# Fitting a minibinder to the strands of a bacterial cupin

How does a small protein hold on to a surface that is both oily and charged? This site, on a bacterial cupin domain-containing protein, offers β-strands rich in aliphatic and aromatic side chains, with acidic and basic groups close by. A binder has to cover the nonpolar surface while leaving each polar group either a partner or access to water.

The target sequence is: MRMFLVAAMLGLTPAAYAQQHLPPDPMFCNPESYEYDAVAAAPYSHRVLFEDEHVRVLEINLPPQTTEPIHIHALPSVILGETGGKGAKFRYTQYRMDDGKFVEVSHNDVEPTEGFRTVWSGPEGPHSISNIGSVPVKFMRIETKPESCAR

The starting binder, 73 residues long, is: MKKEVRLKFEIDSESILPMTLDEAEYLVRVLKRVLKRLPDNPDDDSIKWLKEIIEQIIEQMGKVLDEVKEKQR

Structure prediction before any mutation:
């Protein structure tokens, strides 16, 4: 699990509090309107199963030996599904924007074990998954929108 | 300054990072609304599976939230 600072006694700091109480913003309420949103930037691996003013549910499916365009997930989400066992391997690469260009910060190769997983994730900055295995990388994400998006 | 309550929620052997109480409560509210808007008898296997998982999340998280709220009374 690599996405969030665990809230401590000072977990009500401005940064942590701001994530929970983000103002209304098209990026959060209508995320596909942003260039680097997962659906906008990586539409072939991200299908919208359901979307309303509270949530966006995505189905992720990345075939073997393919690599996603760089994208973000601006909303915190539940990530769920099973990608694991024989032939499952992917590379997760994180980027930062530097002078208008994405620069790799790190990458990790993951060989997930077989089993169903449910993970609570905060926002993810620029990243890309490369499926370097022999089976599809499959997940679903239940992205939660700020309460302010639902008048 | 209040100490933030963190919950660990599990559906399986590798479930989730701890969430705050506020995040968990909001997730359950959102999921209950999503469940109402999904088809009762879906044709799509992904939607059928999604409904089943949402039901499990609501049930398991609901139990944890009820326990936390009882202790806070």
């Amino acid at each position: 699990m690599r996405m969030f600072l665990v809230a401590a006694m000072l977990g009500l700091t401005p940064a942590a509090y701001a994530q929970q109480h983000l103002p209304p913003d098209p990026m959060f309420c209508n995320p596909e309107s942003y260039e680097y949103d997962a659906v906008a930037a990586a539409p072939y691996s991200h299908r919208v199963l359901f979307e309303d003013e509270h949530v966006r549910v995505l189905e992720i499916n990345l075939p073997p030996q393919t690599t996603e365009p760089i994208h973000i997930h601006a909303l915190p989400s539940v990530i769920l599904g099973e990608t694991g066992g024989k032939g499952a391997k992917f590379r997760y690469t994180q980027y930062r924007m530097d002078d208008g260009k994405f620069v790799e910060v790190s990458h990790n190769d993951v060989e997930p074990t077989e089993g169903f997983r449910t993970v609570w994730s905060g926002p993810e900055g620029p990243h890309s998954i490369s499926n370097i295995g022999s089976v599809p990388v499959k997940f679903m994400r239940i992205e939660t929108k700020p309460e302010s998006c639902a008048r | 300054m209040k100490k933030e309550v963190r919950l660990k929620f599990e559906i399986d052997s590798e479930s989730i990072l701890p969430m705050t109480l506020d995040e968990a409560e909001y997730l359950v509210r959102v999921l209950k609304r999503v469940l109402k808007r999904l088809p009762d008898n879906p044709d799509d296997d992904s939607i059928k599976w999604l409904k089943e998982i949402i039901e499990q999340i609501i049930e398991q998280m609901g139990k944890v939230l009820d326990e936390v709220k009882e202790k806070q009374r």

Every structure and binding outcome here is a computed prediction, and none is an experimental measurement.

At the start, the binder uses two helices and its second strand, with help from nearby loops. Each candidate makes changes to the binder and is compared with the reference, the highest-ranking design up to that point.

## I53K

What happens when Ile53, in the binder's second helix, becomes a lysine? The candidate ranks higher, and I53K enters the reference.

The isoleucine rests against target Leu80 and Phe116, whereas the lysine keeps only Phe116. Binder Ile57 now reaches target Thr118, although some contacts with target Phe50 and Glu53 disappear. This trade does not obviously explain the gain, but a long carbon chain with a positive tip may suit the rim of a nonpolar patch.

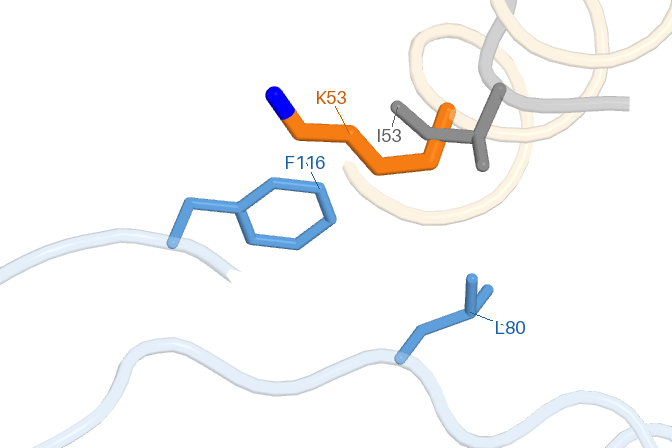
I53K, with the old side chain in gray, the new one in orange, and target Leu80 and Phe116 in blue. These views use one predicted model apiece and draw its polar contacts as dashes; the text goes by what most predictions agree on, which may be fewer bonds.

## E14I

How does isoleucine fare in place of Glu14, in a binder loop? It ranks lower, so the reference stands.

The glutamate only grazes target Phe116 and Arg117, and the isoleucine settles more fully against Arg117. Next door, however, binder Ser15 loses its hydrogen bond to the backbone of target Thr118, and binder Leu17 also leaves that residue. The new contact seems to come at the expense of the adjoining strand.

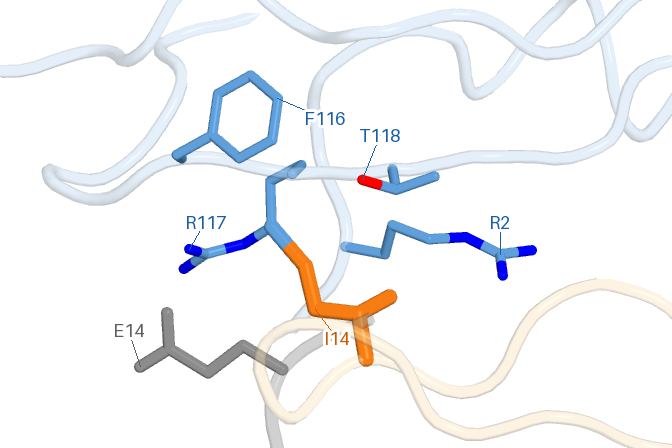
E14I beside target Phe116, Arg117 and Thr118.

## E14D + R29T + R37L + I54Y

What if E14D + R29T + R37L + I54Y alters that loop and both helices at once? This candidate ranks far lower and is dropped.

In the reference, binder Arg29 and Arg37 form salt bridges with target Glu147 and Asp52, respectively, and binder Ile54 touches target Ile142. The candidate cannot be placed reliably, so its contacts are unknown. Lost charge pairs or a crowding tyrosine could be responsible.

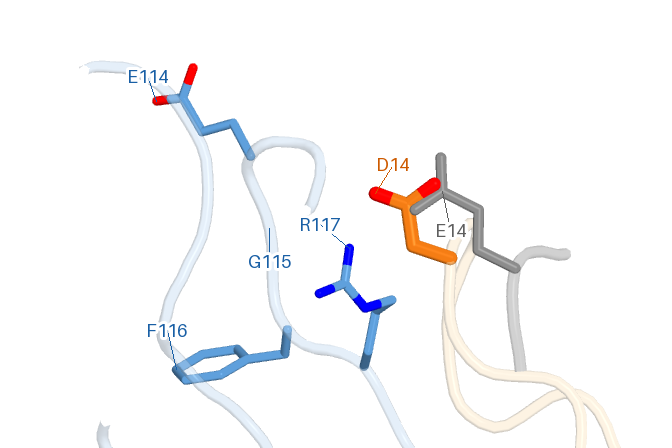
E14D, one of the combined changes, with target Glu114, Phe116 and Arg117.

## R33S

Can a small serine stand in for Arg33 on the binder's first helix? The design ranks far lower, and the arginine stays.

Arg33 both lies against target His54 and hydrogen bonds to it. The serine hardly reaches the ring, and binder Ile57 also loses target Thr118. The likely lesson is that this position needs reach as well as a polar group.

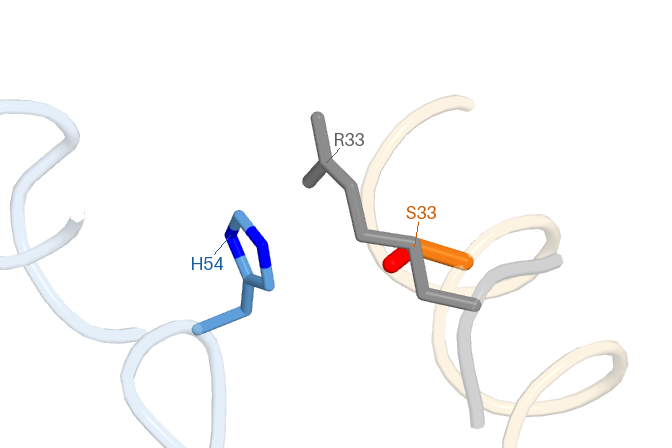
R33S next to target His54.

## K53R

Does it matter which positive side chain occupies binder position 53? Arginine ranks higher than lysine, and K53R is carried forward.

The lysine leans on target Phe116, while the arginine lightly brushes both Leu80 and Phe116. Elsewhere, binder Val34 recovers target Phe50. Arginine's broad, flat tip may fit this edge better, though such faint contacts leave the reason uncertain.

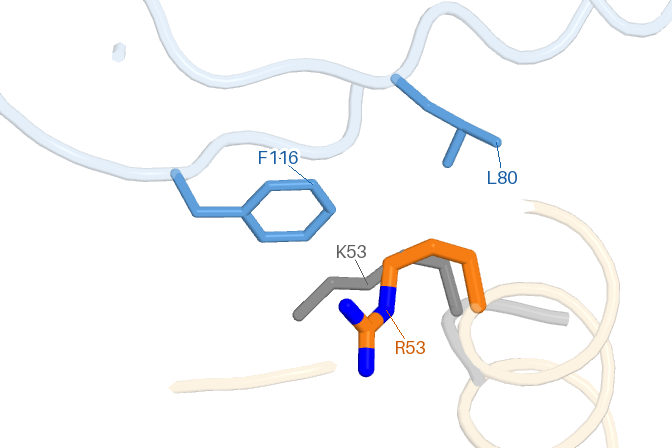
K53R with target Leu80 and Phe116.

## M19I

What comes of exchanging Met19, in the binder's second strand, for the similarly sized isoleucine? The result ranks far lower and is set aside.

Both side chains lie against target Trp120, and no other contact changes, so the contacts do not explain the fall. One possibility is that isoleucine, which branches beside the backbone, fits the binder's own fold less well than flexible methionine.

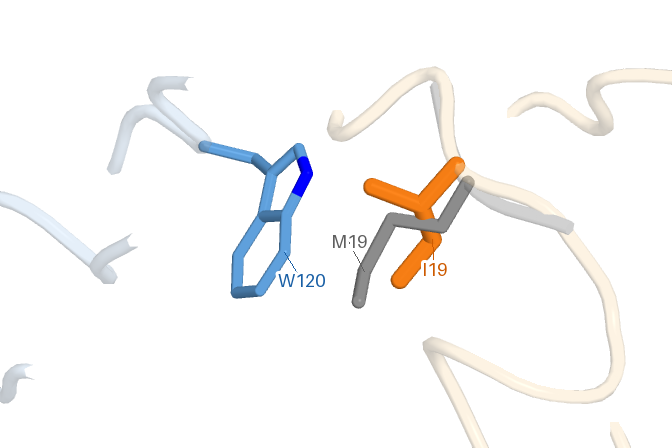
M19I beside target Trp120.

## S15I

And if isoleucine replaces Ser15 on the same strand? That ranks lower, leaving the reference as it is.

Ser15 nestles against target Thr118 and hydrogen bonds to its backbone. With isoleucine, the bond is gone and only a glancing contact remains. Binder Ile16 picks up target Thr118 and Trp120 while binder Leu17 loses Thr118, which suggests that the bulkier residue reseats the strand.

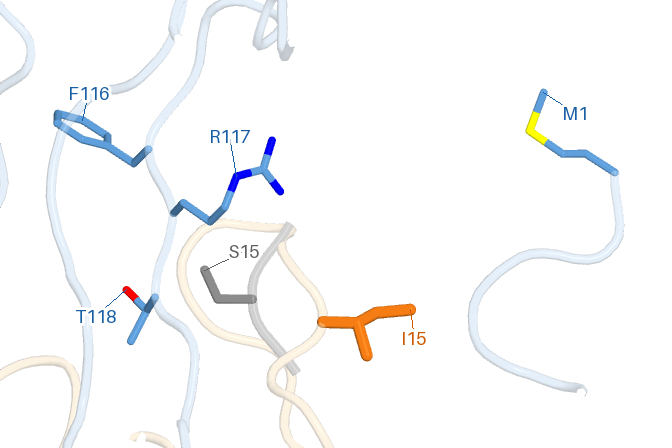
S15I with target Phe116, Arg117 and Thr118.

## V30I

What does one extra carbon do at Val30, in the binder's first helix? V30I ranks about level with the reference and is not adopted.

The valine contacts target Val55, whereas the isoleucine meets His54 and Thr144, and binder Leu27 loses target Trp120. The gains and losses appear to cancel.

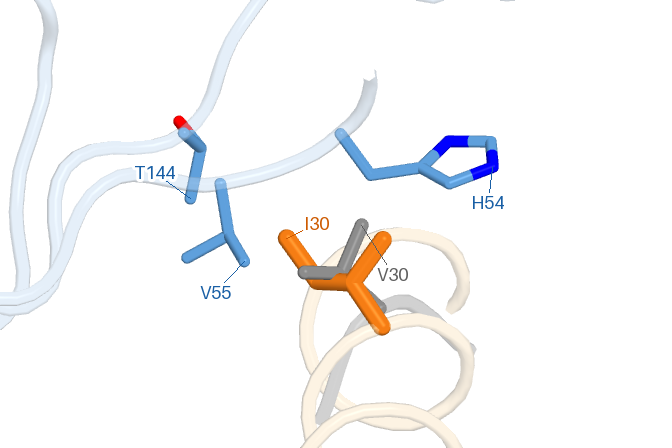
V30I among target His54, Val55 and Thr144.

## S15A + Y26N + L27Q + R37Y

How do the binder's strand and first helix respond to S15A + Y26N + L27Q + R37Y? The combination ranks far lower, and none of it is kept.

Binder Ala15 and Asn26 lack the hydrogen bonds that their predecessors make to the target backbone at Thr118 and Lys145. Binder Gln27 only skims target Val78 and Trp120, which leucine covers. Binder Tyr37 retains target Phe50 and adds His54, but cannot form arginine's salt bridges to Asp52 and Glu53. Any of these losses could contribute.

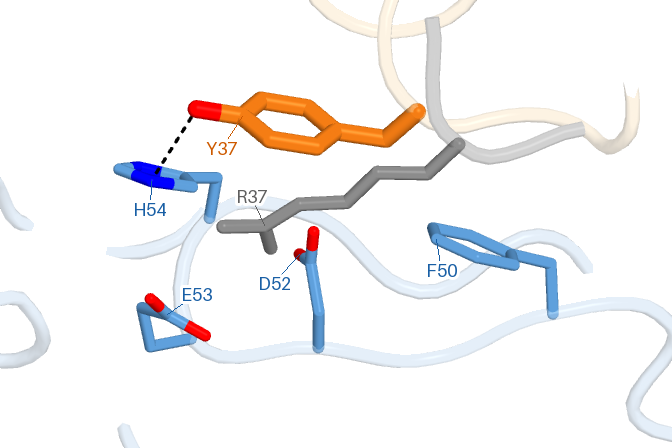
R37Y, one of the combined changes, with target Phe50, Asp52, Glu53 and His54.

## L27F + V34M + S46I + W49F

What follows when L27F + V34M + S46I + W49F reshapes both helices? The candidate ranks higher, and all four changes pass into the reference.

On the first helix, Phe27 keeps target Val78 and trades Trp120 for Ile142, while Met34 adds target Val57 to valine's contacts with Phe50 and Val55. On the second, Ile46 gives up serine's hydrogen bond to target Glu59 and sits against Leu49 and Met140. Binder Phe49 covers target Leu80, Phe116 and Met140, as the tryptophan does.

Elsewhere, binder Leu17 gains target Val78, binder Tyr26 hydrogen bonds to target His54, and binder Pro18 takes over from Met19 at target Trp120. Binder Leu50 and Ile54 leave target Ile142. A better nonpolar fit is a reasonable inference, but no single change can claim the credit.

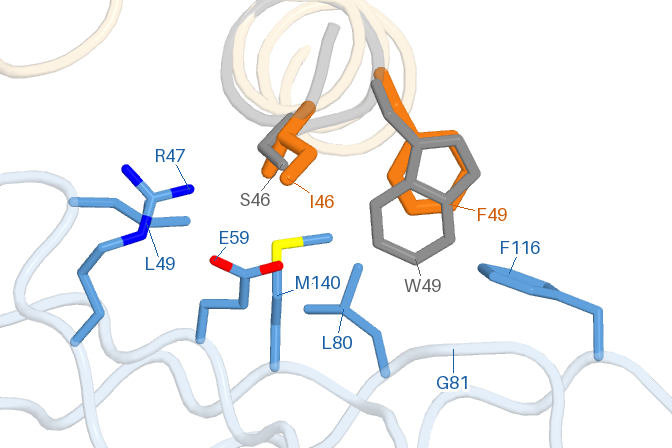
W49F + S46I with target Leu49, Glu59, Leu80, Phe116 and Met140.

## F27H + R29K + L31T + R53D

Where does a more polar set, F27H + R29K + L31T + R53D, leave the helices? It ranks far lower and goes no further.

In the reference, binder Phe27 and Leu31 share target Ile142, and binder Arg29 pairs with target Glu147. Binder Arg53 by now rests on target Leu80 and Phe116 and hydrogen bonds to Thr118. No dependable arrangement emerges for the candidate. Polar groups facing oily surface and the reversed charge are both plausible causes.

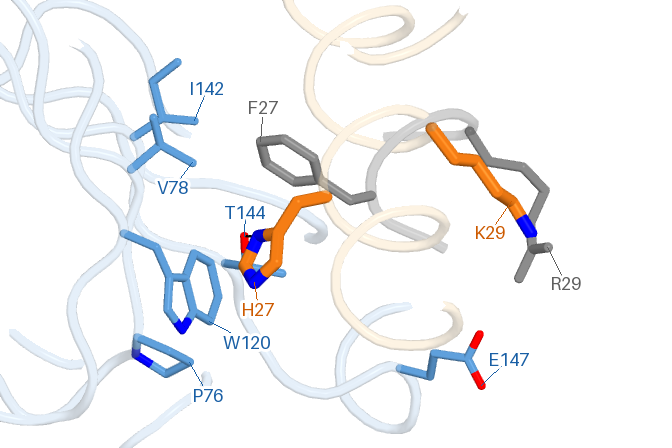
F27H + R29K with target Val78, Trp120, Ile142 and Glu147.

## K8M + L31F + R33E + I57L

What should we expect from K8M + L31F + R33E + I57L, spread over the first strand and both helices? Together they rank far lower, and the reference holds.

Binder position 8 makes no lasting target contact either way, position 57 remains marginal, and Phe31 touches target Ile142 as leucine does. Binder Glu33, however, loses target His54 altogether, and binder Phe27 slips off Ile142. The loss at His54 echoes R33S, though it is not isolated here.

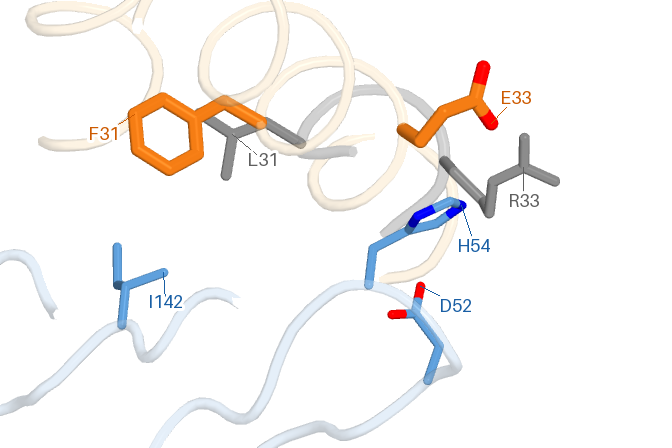
L31F + R33E with target Asp52, His54 and Ile142.

## L17V + L31M + R33I + F49Y

How does the binder take to L17V + L31M + R33I + F49Y? This set ranks lower and is not retained.

Binder Leu17 spans target Val78, Thr118, Val119 and Trp120, but the shorter valine keeps only Trp120. Binder Ile33 touches target His54 without arginine's hydrogen bond, binder Tyr49 loses target Leu80, and binder Met31 preserves the contact with target Ile142. These losses may outweigh the contacts gained elsewhere.

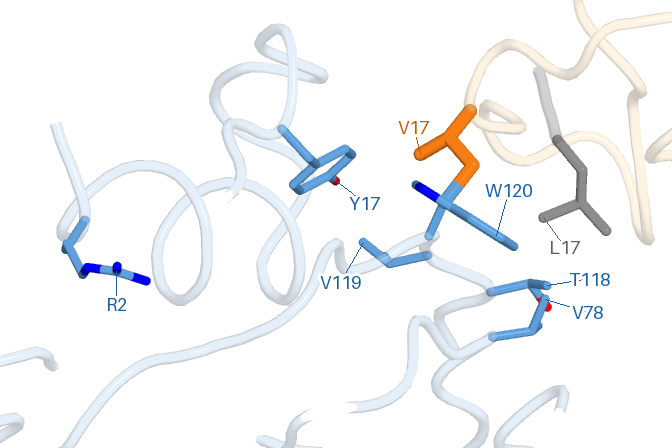
L17V, one of the combined changes, with target Val78, Thr118, Val119 and Trp120.

## P18E

What if Pro18, in the binder's second strand, becomes glutamate? The ranking is essentially unchanged, and the reference keeps its proline.

The proline lies against target Trp120, while the glutamate finds no consistent partner. That particular contact apparently adds little.

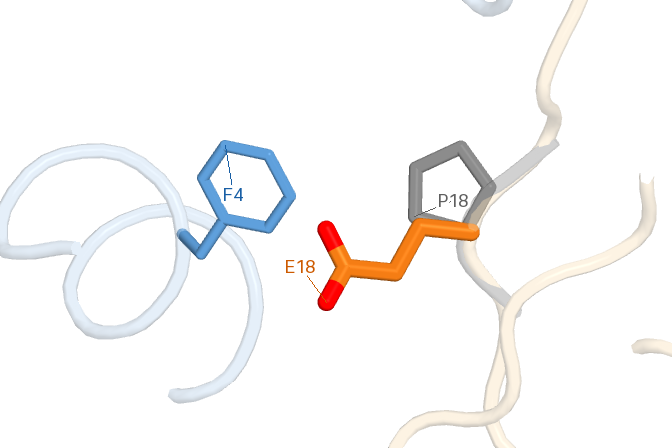
P18E with target Phe4, the old binder overlaid on the new pose.

## L17I + R29M + D44E + L50Q

What is the joint effect of L17I + R29M + D44E + L50Q? The candidate ranks far lower and is discarded.

Its placement is too uncertain for new contacts to be read. The changes reshape binder Leu17, remove the charge that pairs with target Glu147, and put an amide where binder Leu50 meets target Val57 and Met140. Binder Asp44, in a loop, only grazes target Arg47, so it seems a less likely cause.

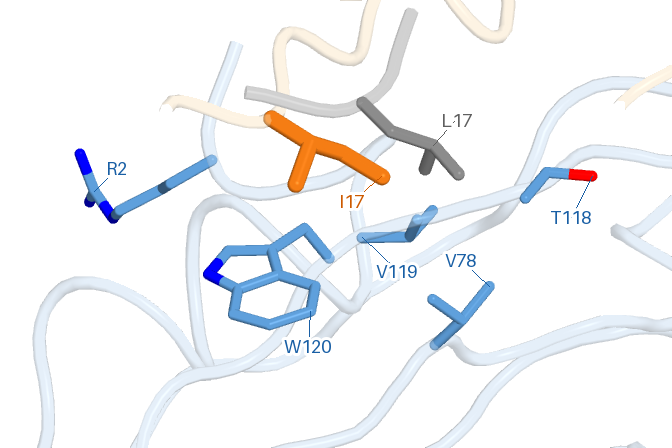
L17I, one of the combined changes, near target Val78, Thr118, Val119 and Trp120.

## I16D

Does the binder's second strand accept aspartate in place of Ile16? The change ranks lower, so isoleucine remains.

Both residues make slight contact with target Thr118, and the aspartate also brushes Trp120, which does little to explain the result. Aspartate generally favors strands less than isoleucine does, so the cost may lie within the binder.

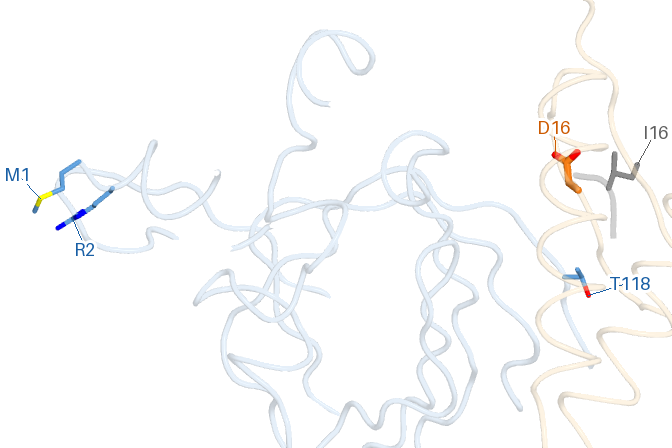
I16D with target Met1, Arg2 and Thr118.

## E14D + S15M + F49M + L50Y

What happens when E14D + S15M + F49M + L50Y redistributes bulk across the loop, strand and second helix? The design ranks far lower and is passed over.

Binder Met15 lacks serine's hydrogen bond to target Thr118, and binder Met49 holds only target Phe116. Binder Tyr50 leaves target Val57 and takes up the surface that Phe49 covers in the reference. The whole binder shifts, and its Leu17 loses target Val78, Thr118 and Val119. The larger residues at 15 and 50 may be pushing it out of position.

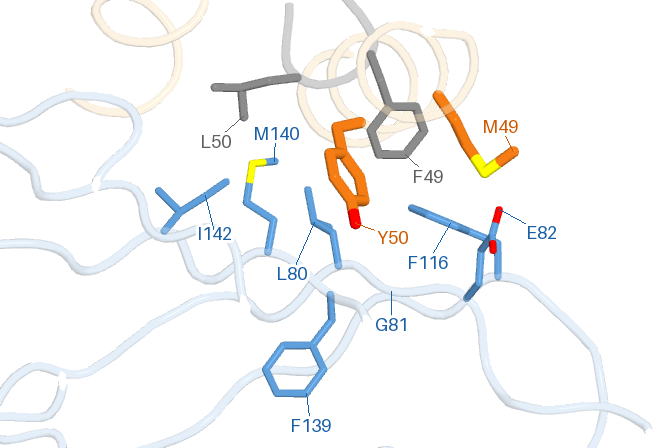
L50Y + F49M with target Leu80, Gly81, Phe116 and Met140.

## L17M

How does methionine compare with Leu17 in the binder's second strand? It ranks lower, and leucine is retained.

The methionine keeps target Val78 and Trp120 but loses Thr118 and Val119. A new hydrogen bond from binder Asp12 to the backbone of target Thr118 evidently does not compensate. Since valine and isoleucine here also occur in lower-ranking candidates, albeit with other changes, leucine's particular length and branching probably matter.

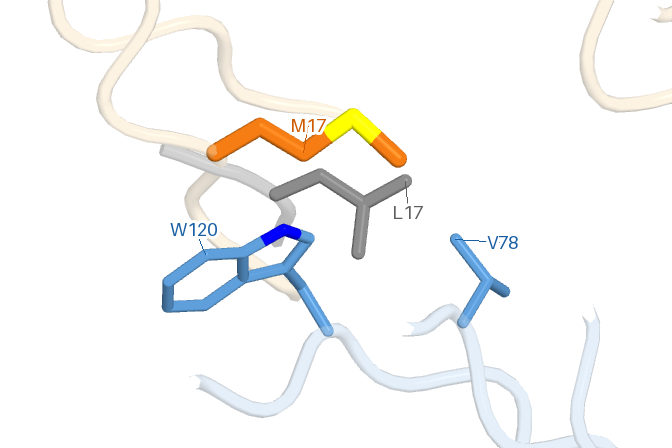
L17M with target Val78 and Trp120, the old binder overlaid on the new pose.

## The resulting design

The best design overall carries L27F + V34M + S46I + W49F + I53R, with position 53 reached by way of lysine. It ranks far higher than the start, and its interface is predicted with confidence.

Its sequence is: MKKEVRLKFEIDSESILPMTLDEAEYFVRVLKRMLKRLPDNPDDDIIKFLKERIEQIIEQMGKVLDEVKEKQR

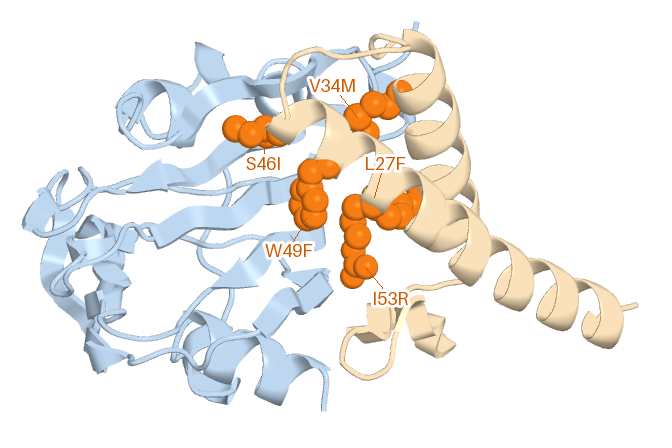
The final complex, with the target in pale blue, the binder in pale orange, and side chains that differ from the start as orange spheres.

## What does this target want from a binder?

The predictions favor a broad, closely fitted nonpolar face. Binder Leu17 spans target Val78 and the strand from Thr118 to Trp120, while binder Phe27 and Leu31 cover target Ile142. Binder Met34 lies over target Phe50, Val55 and Val57. On the binder's second helix, Ile46, Phe49 and Leu50 surround target Met140, with Phe49 also reaching target Leu80 and Phe116.

Around that face, they favor specific polar partners: a small Ser15 for the backbone of target Thr118, a long Arg33 for target His54, and Arg53 beside target Phe116. Binder Tyr26, Arg29 and Arg37 engage the target's Lys145 backbone, Glu147 and Asp52, respectively, although the evidence for their value comes only from combined changes.

The binder tolerates glutamate at 18 and isoleucine at 30. The predictions disfavor losing the hydrogen bonds at 15 and 33, placing isoleucine at 14 or aspartate at 16, and, less certainly, making positions 27, 31 or 50 polar. Even conservative replacements of Leu17 and Met19 rank lower, so a nonpolar side chain appears to need a suitable shape as well.